Scientist: The target is a HalX domain-containing protein from Halobacteria: MLFDEVTDLIDDHSRDELESQLTELRDEQEELAAGYDVESLDEFREQLAEENFSAAELRERRNVIATWEAINTELGLVKHALQLYDDVVELSSPRTDSHSTLA

The starting binder is a nanobody, numbered sequentially along its chain: DVQLVESGGGLVQPGGSLRLSCAASGRTFSYFAMGWFRQAPGKAREFVVAIRWRGSRYDAVSLEGRFTISRDNAKNTVYLQINSLRPEDTAVYYCASMNWLFLLRSTEGILVFYWGQGTLVTVSS

Backbone model:
């Protein structure tokens, strides 16, 4: 499920790695948008519904949608992982008692 | 439509090296992940390596870093350098374009958009 995927990302990656991936995914999203002269996937879908494309163009655009959806999915997972990173790390690092003494 | 054309396969000796190329036609090459699968005789097709448009890559762990993928987005071409070839590397190698969830590291969610026809690599004395 999605929560398992978020915790797997945190277990498998450092915060710095996840922040780097967030930047890369945002850059890929922006480059897709610029490449098709749209601002969002929703706008891209609206163009597809409103214009007459050949069969080859429709296949290409459906593949673009699938790619954009994958980018958006990973963006969502990385954002959640970064928001929860410290909480998940703390729960995975059991501490029962403090080592500090009043001495 | 998109066509993927592999080249560079052939007969090589164990310990040798080979460079495969995959030329892609189509505007969308720059936005898709590209990669390589292989199918040895009598086995299922297996994932080898892929590279995201911005250069992030993922290898199958069992390949021990002997396989290096690169892409030249200006030429719409993906390359696979195979070093220290072993007889078990004998297979038909297929180029593929795909959506791929790199962070999840799962090949079960890969949607392959197009396959190449394959190029045969034979490693034998």
């Amino acid at each position: 499920m999605l929560f398992d995927e978020v915790t797997d990302l945190i277990d498998d990656h450092s915060r710095d790695e996840l922040e780097s991936q967030l930047t890369e995914l945002r850059d890929e999203q922006e480059e897709l948008a610029a490449g098709y002269d749209v601002e969002s996937l929703d706008e891209f879908r609206e163009q597809l519904a409103e214009e007459n494309f050949s069969a080859a163009e429709l296949r290409e655009r459906r593949n673009v949608i699938a790619t954009w959806e994958a980018i958006n999915t990973e963006l969502g997972l990385v954002k959640h992982a970064l928001q929860l990173y410290d909480d998940v790390v703390e729960l995975s690092s059991p501490r029962t008692d403090s080592h500090s003494t009043l001495a | 439509d998109v066509q993927l054309v592999e080249s560079g396969g052939g007969l090589v000796q164990p310990g040798g090296s080979l460079r495969l190329s995959c030329a892609a036609s189509g505007r969308t090459f720059s936005y898709f992940a590209m990669g390589w699968f292989r199918q040895a005789p009598g086995k299922a097709r297996e994932f080898v390596v892929a590279i995201r448009w911005r250069g992030s890559r993922y290898d199958a762990v069992s390949l021990e870093g002997r396989f290096t993928i690169s892409r030249d987005n200006a030429k719409n071409t993906v390359y696979l350098q195979i070093n220290s070839l072993r007889p078990e590397d004998t297979a038909v190698y297929y180029c593929a374009s795909m959506n791929w969830l790199f962070l999840l590291r799962s090949t079960e969610g890969i949607l392959v958009f197009y396959w190449g026809q394959g190029t045969l690599v034979t490693v034998s004395s």

Where do they meet?

Colleague: On a helical, largely acidic surface. The binder's CDR1 lies near the target's Leu32, Tyr36 and Glu60, CDR2 faces Glu24, Asp27, Glu28 and Glu31, and CDR3 reaches from Asn63 to Leu77. All structures and outcomes here are computed predictions, untested by experiment. Each trial is compared with the reference, the best design so far.

Scientist: The binder's Tyr114, in CDR3, only grazes the target's Arg59 and Asn63. Is asparagine in its place predicted to benefit binding?

Colleague: Yes, and this variant becomes the reference. Asn114 makes no lasting contact with the target, so the contacts don't explain the gain.

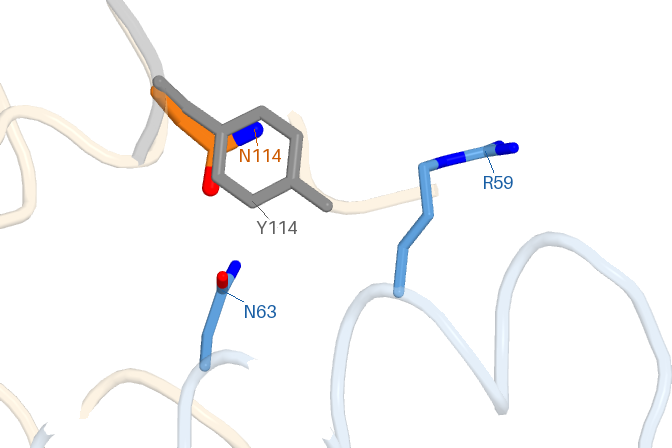
Asparagine in place of Tyr114 near the target's Arg59 and Asn63, with the old side chain gray, the new one orange and target residues blue. Throughout, dashed lines are the polar contacts of just the one model drawn; a bond that most other predictions lack is treated as absent in the text.

Scientist: Next door, Phe113 rests against the target's Asn63 and Ala66. Suppose I claim that tryptophan there leaves predicted binding about equal. True or false?

Colleague: False; it is far worse. Trp113 hydrogen-bonds to Asn63 and lies against it and Thr67, but leaves Ala66. The larger ring may fit this spot poorly.

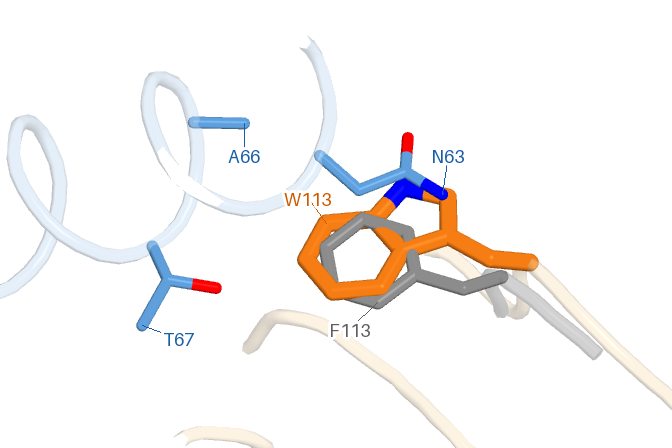
Tryptophan in place of Phe113, with the target's Asn63, Ala66 and Thr67.

Scientist: With asparagine in place of that same Phe113, does predicted binding drop?

Colleague: Yes, steeply. Asn113 hardly reaches the target's Asn63, and the binder's Asn99 loses its hydrogen bond to the backbone of the target's Ala66. A short amide probably cannot cover the surface the ring does.

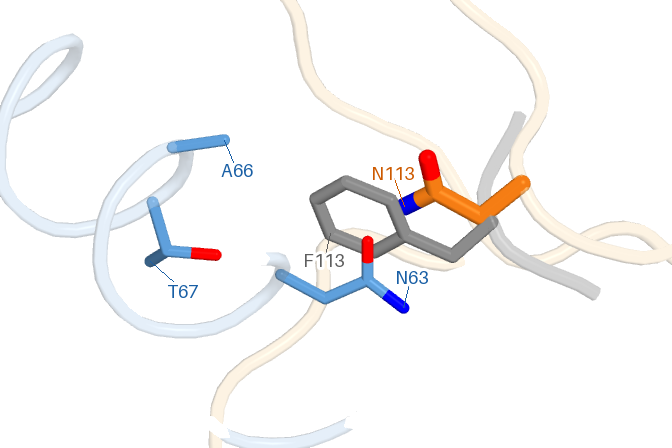
Asparagine in place of Phe113, with the target's Asn63, Ala66 and Thr67.

Scientist: And glutamine in place of Phe113: is predicted binding increased, decreased or unchanged?

Colleague: Greatly decreased, although Gln113 hydrogen-bonds to the target's Thr67 and the backbone of Asn63. All three replacements give up the contact with Ala66, which suggests that phenylalanine's nonpolar fit matters more than added hydrogen bonds. Phe113 stays.

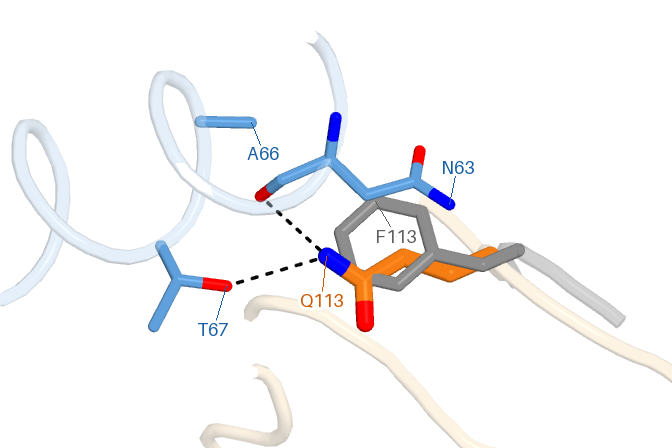
Glutamine in place of Phe113, with the target's Asn63, Ala66 and Thr67.

Scientist: In CDR2, Gly55 just brushes the target's Glu24. Can arginine in its place be regarded as beneficial?

Colleague: No, it is predicted to be detrimental. Arg55 merely skims Glu24 and Glu28, while the binder's Arg54 loses its contacts with the target's Glu24 and Asp27, including a salt bridge. The loop may need glycine's backbone freedom.

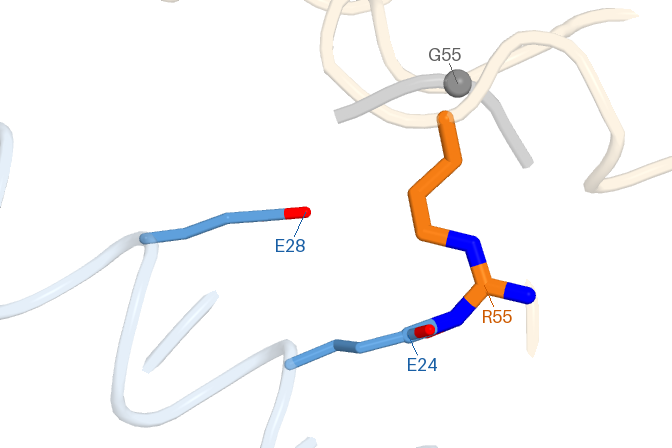
Arginine in place of Gly55, with the target's Glu24 and Glu28.

Scientist: Trp53, also in CDR2, lies against the target's Glu28 and Glu31. With glutamine in its place, predicted binding matches the reference: true or false?

Colleague: False; it is better, and this is the new reference. Gln53 keeps the Glu28 contact. The binder's Ser30 and Thr28 gain hydrogen bonds to the target's Glu31 and Glu60 respectively, though its Arg54 lets go of Asp27. Removing the bulky ring may free Glu31 to pair with Ser30.

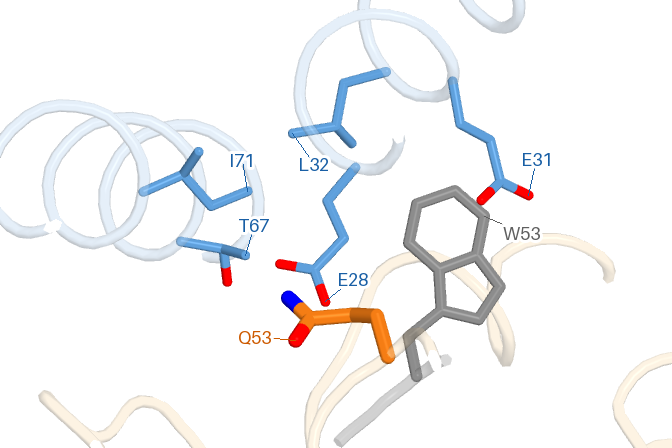
Glutamine in place of Trp53, with target residues including Glu28 and Glu31.

Scientist: Now take lysine in place of Gln53, which touches the target's Glu28. Does predicted binding fall?

Colleague: Yes, it falls. Lys53 still touches Glu28 and forms a salt bridge with Glu31, but the binder's Ser30 and Tyr31 both lose hold of that glutamate. The new charge pair seems a poor trade for those CDR1 contacts.

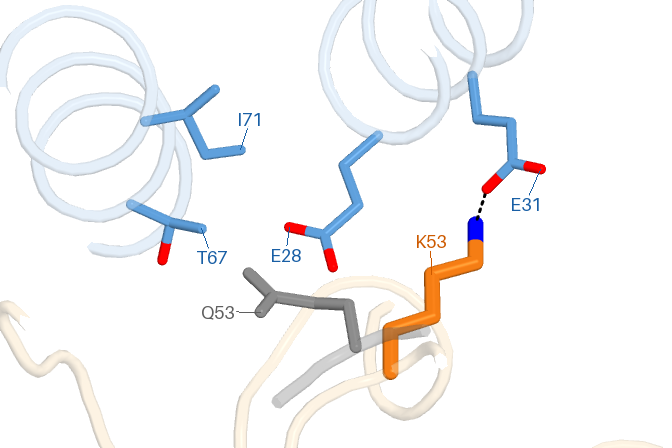
Lysine in place of Gln53, with target residues including Glu28 and Glu31.

Scientist: Ser56 in CDR2 hydrogen-bonds to the target's Gln21 and Glu24. How would you classify the effect of arginine in its place?

Colleague: Predicted binding is sharply decreased. Arg56 makes a salt bridge with Glu24, but the binder shifts, losing its CDR1 contacts with the target's Glu31 and its hydrogen bond to Ala66. There is probably too little room for a long side chain in the earlier pose.

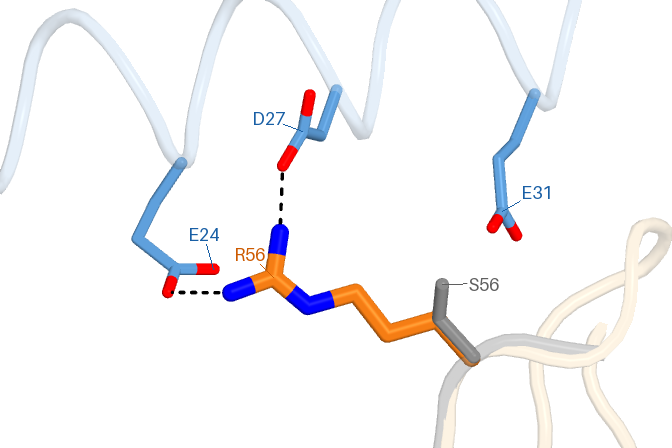
Arginine in place of Ser56 near the target's Glu24, Asp27 and Glu31, with the old binder laid onto the new pose.

Scientist: Arg52 in CDR2 lies against the target's Glu24 and Leu25 and forms salt bridges with Glu28 and Glu74. Is threonine in its place expected to help binding?

Colleague: No, it is highly detrimental. The prediction no longer places the binder with confidence, so there are no reliable contacts to describe. Threonine presumably lacks the reach and charge to link those two glutamates.

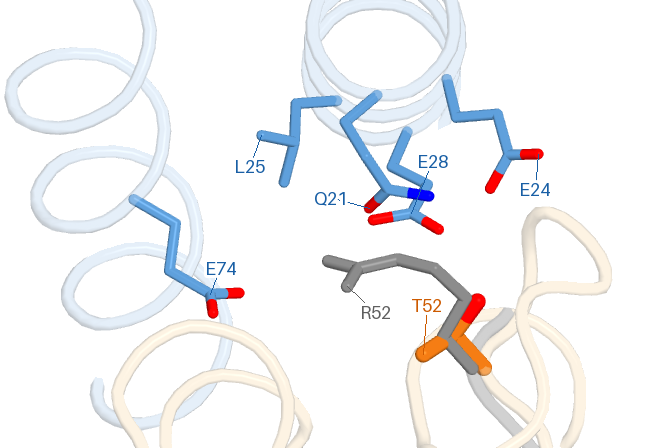
Threonine in place of Arg52, laid onto the earlier design's pose, with target residues including Glu28 and Glu74.

Scientist: Another claim: asparagine in place of Arg52 binds about as well as the reference in the prediction. True or false?

Colleague: False; it does far worse, again without a trustworthy pose. An amide can donate hydrogen bonds, but this short, neutral one is unlikely to replace two salt bridges.

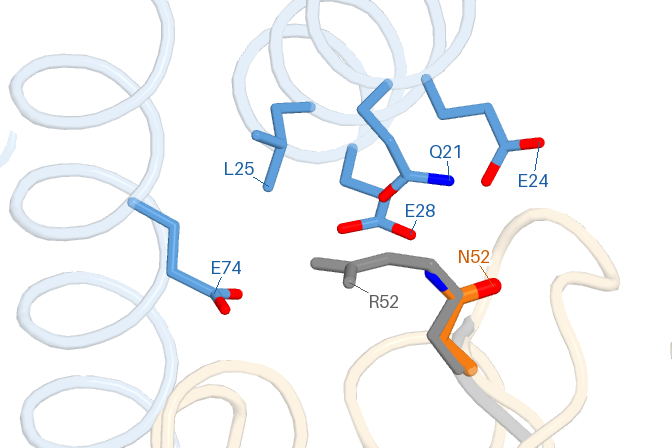
Asparagine in place of Arg52, laid onto the earlier design's pose, with target residues including Glu28 and Glu74.

Scientist: Leu101 in CDR3 sits against the target's Ala70, Thr73 and Glu74. Does phenylalanine in its place lower predicted binding?

Colleague: No, it holds steady, and the reference keeps leucine. Phe101 covers the same residues, so either nonpolar side chain seems to serve.

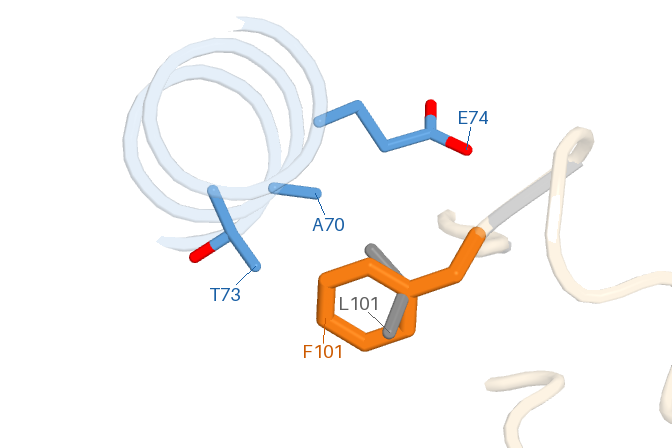
Phenylalanine in place of Leu101, with the target's Ala70, Thr73 and Glu74.

Scientist: Met98 in CDR3 has no persistent contact with the target. With glycine in its place, is predicted binding up, down or unchanged?

Colleague: Far down, and the binder's placement becomes uncertain. Direct contacts can't account for that. Methionine may support the shape of CDR3, which glycine would loosen.

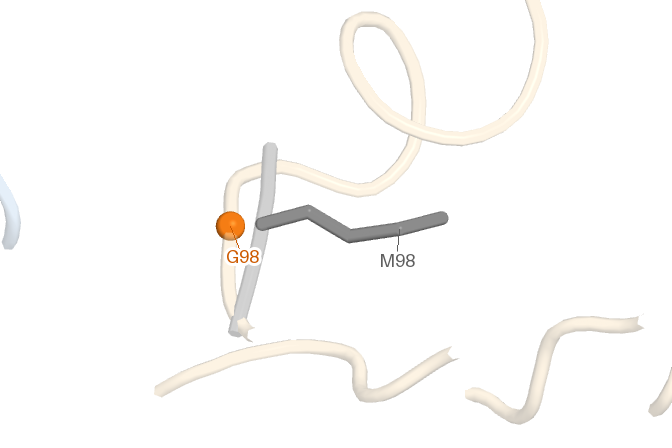
Glycine in place of Met98, laid onto the earlier design's pose, with no target residue close enough to draw.

Scientist: Leu104 in CDR3 nestles against the target's Glu5 and Leu77. Would tyrosine in its place count as beneficial?

Colleague: No, it is predicted to hurt binding. Tyr104 keeps both contacts and adds a hydrogen bond to Glu5, so the loss has no clear explanation. Leucine may simply fit better beside Leu77.

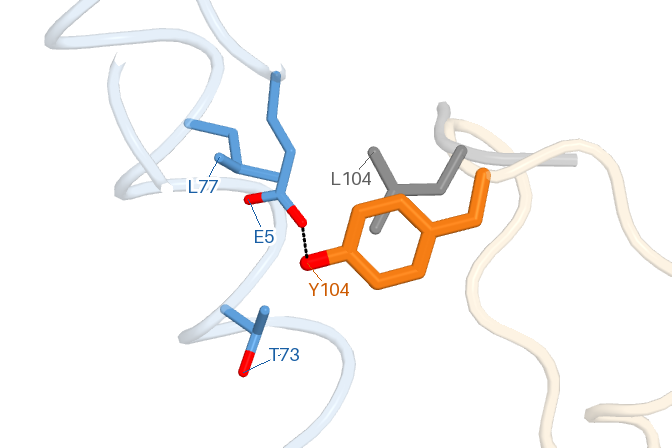
Tyrosine in place of Leu104, with the target's Glu5, Thr73 and Leu77.

Scientist: Back to Arg52, which bridges the target's Glu28 and Glu74. Isoleucine in its place leaves predicted binding about the same: true or false?

Colleague: False; it is far worse, and no dependable pose emerges. Polar and nonpolar replacements fare alike, pointing to a need for arginine's length and positive charge.

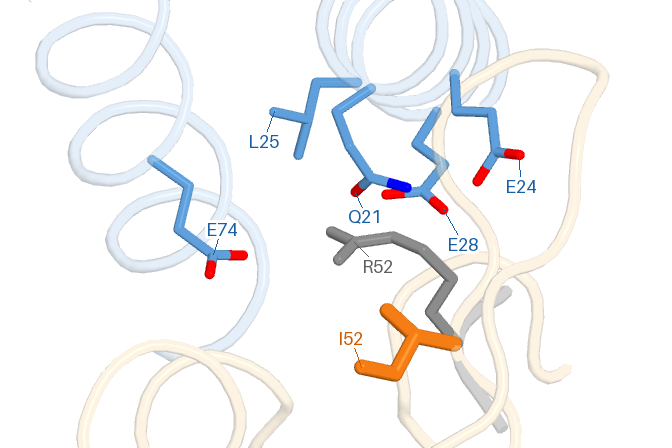
Isoleucine in place of Arg52, laid onto the earlier design's pose, with target residues including Glu28 and Glu74.

Scientist: Consider histidine in place of Gln53, beside the target's Glu28. Does predicted binding drop?

Colleague: Yes, it drops. His53 keeps the Glu28 contact and hydrogen-bonds to Glu31, while the binder's Ser30 and Tyr31 lose that partner. Tryptophan, lysine and histidine all engage Glu31 and all trail glutamine, so this position may do best leaving it to CDR1.

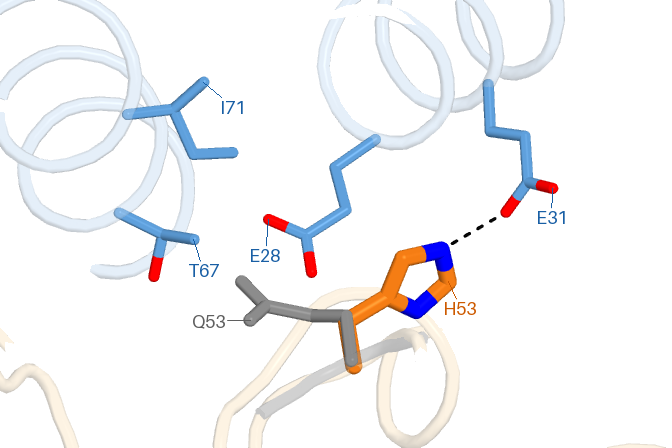
Histidine in place of Gln53, with target residues including Glu28 and Glu31.

Scientist: Phe32 in CDR1 leans on the target's Asn63 and Val64. How does isoleucine in its place affect predicted binding?

Colleague: It is essentially unchanged, so phenylalanine stays. Ile32 only grazes Thr67, and CDR1 loses its hydrogen bonds to Glu31 and Glu60. However, the binder's Val2, Thr28 and Tyr31 pick up the target's Glu60, Val64 and Gly35 respectively, which may compensate.

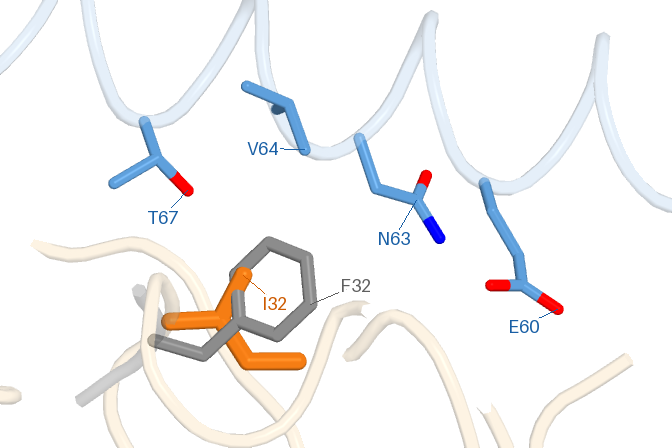
Isoleucine in place of Phe32, with the target's Glu60, Asn63, Val64 and Thr67.

Scientist: Arg27 in CDR1 makes no stable contact with the target. Is methionine in its place predicted to be beneficial?

Colleague: Yes, and it becomes the reference. Met27 scarcely touches the target's Glu60, but the binder's Thr28 gains a backbone hydrogen bond to that glutamate and its Phe32 settles against it. Although some CDR2 contacts are lost, the benefit may come indirectly from a better seated CDR1.

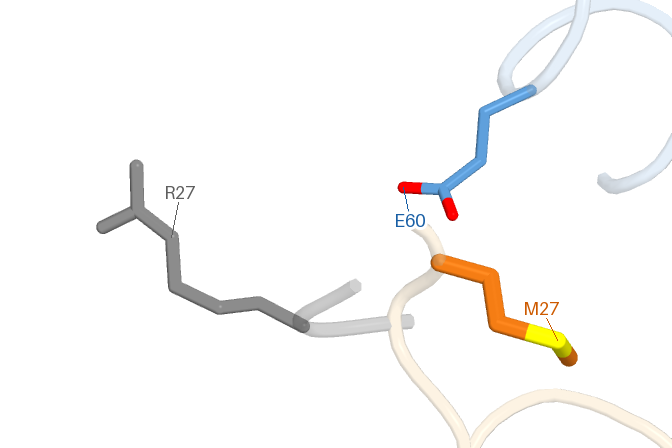
Methionine in place of Arg27 near the target's Glu60, with the old binder laid onto the new pose.

Scientist: Arg54 in CDR2 lies along the target's Glu24, Asp27 and Glu28, with a salt bridge to Asp27. With methionine in its place, predicted binding is about equal: true or false?

Colleague: True, and the reference keeps arginine. Met54 covers the same residues plus Glu31, and its backbone hydrogen-bonds to Glu28. A long side chain lying across this surface seems sufficient, even without a charge.

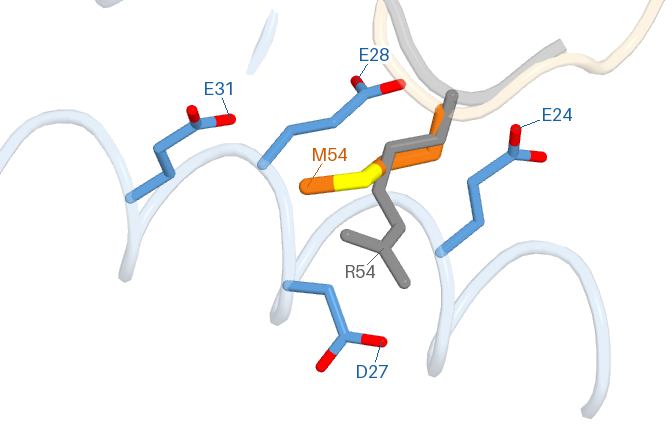
Methionine in place of Arg54, with the target's Glu24, Asp27, Glu28 and Glu31.

Scientist: Which design comes out best overall?

Colleague: The one with methionine in place of Arg27, glutamine in place of Trp53 and asparagine in place of Tyr114. It is predicted to bind far better than the start, with a confidently modelled interface.

Its sequence is: DVQLVESGGGLVQPGGSLRLSCAASGMTFSYFAMGWFRQAPGKAREFVVAIRQRGSRYDAVSLEGRFTISRDNAKNTVYLQINSLRPEDTAVYYCASMNWLFLLRSTEGILVFNWGQGTLVTVSS

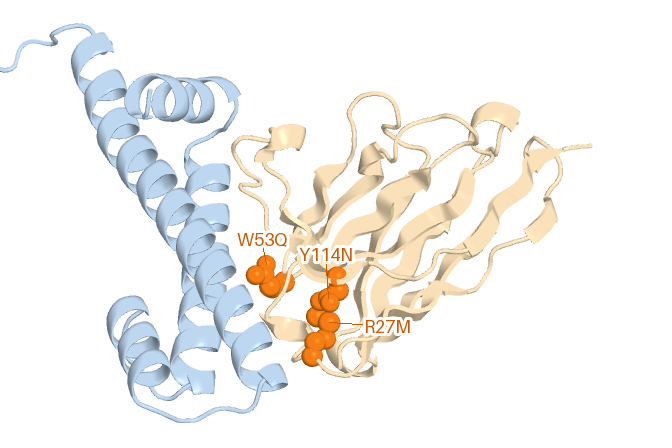
The whole final complex, with the target pale blue, the binder pale orange and the side chains that differ from the start as orange spheres.

Scientist: So what does this target want from a binder?

Colleague: The predictions favor arginine at binder position 52, bridging the target's Glu28 and Glu74, and phenylalanine at 113, against Asn63 and Ala66. In CDR3 they favor leucine at 104 beside the target's Leu77, accept leucine or phenylalanine at 101, and prefer methionine to glycine at 98. The backbone at binder positions 102 and 103 also hydrogen-bonds to the target's Glu74, though no mutation tests that.

In CDR2 they favor glutamine at 53, small residues at 55 and 56, and a long side chain, charged or not, at 54. Away from the main contacts, methionine at 27 and asparagine at 114 are preferred.

They argue against adding positive charge merely because the surface is acidic, since it lowers predicted binding at 53, 55 and 56. They also argue against trading a well-fitted nonpolar side chain for an extra hydrogen bond, or assuming that a residue with no target contact is free to change.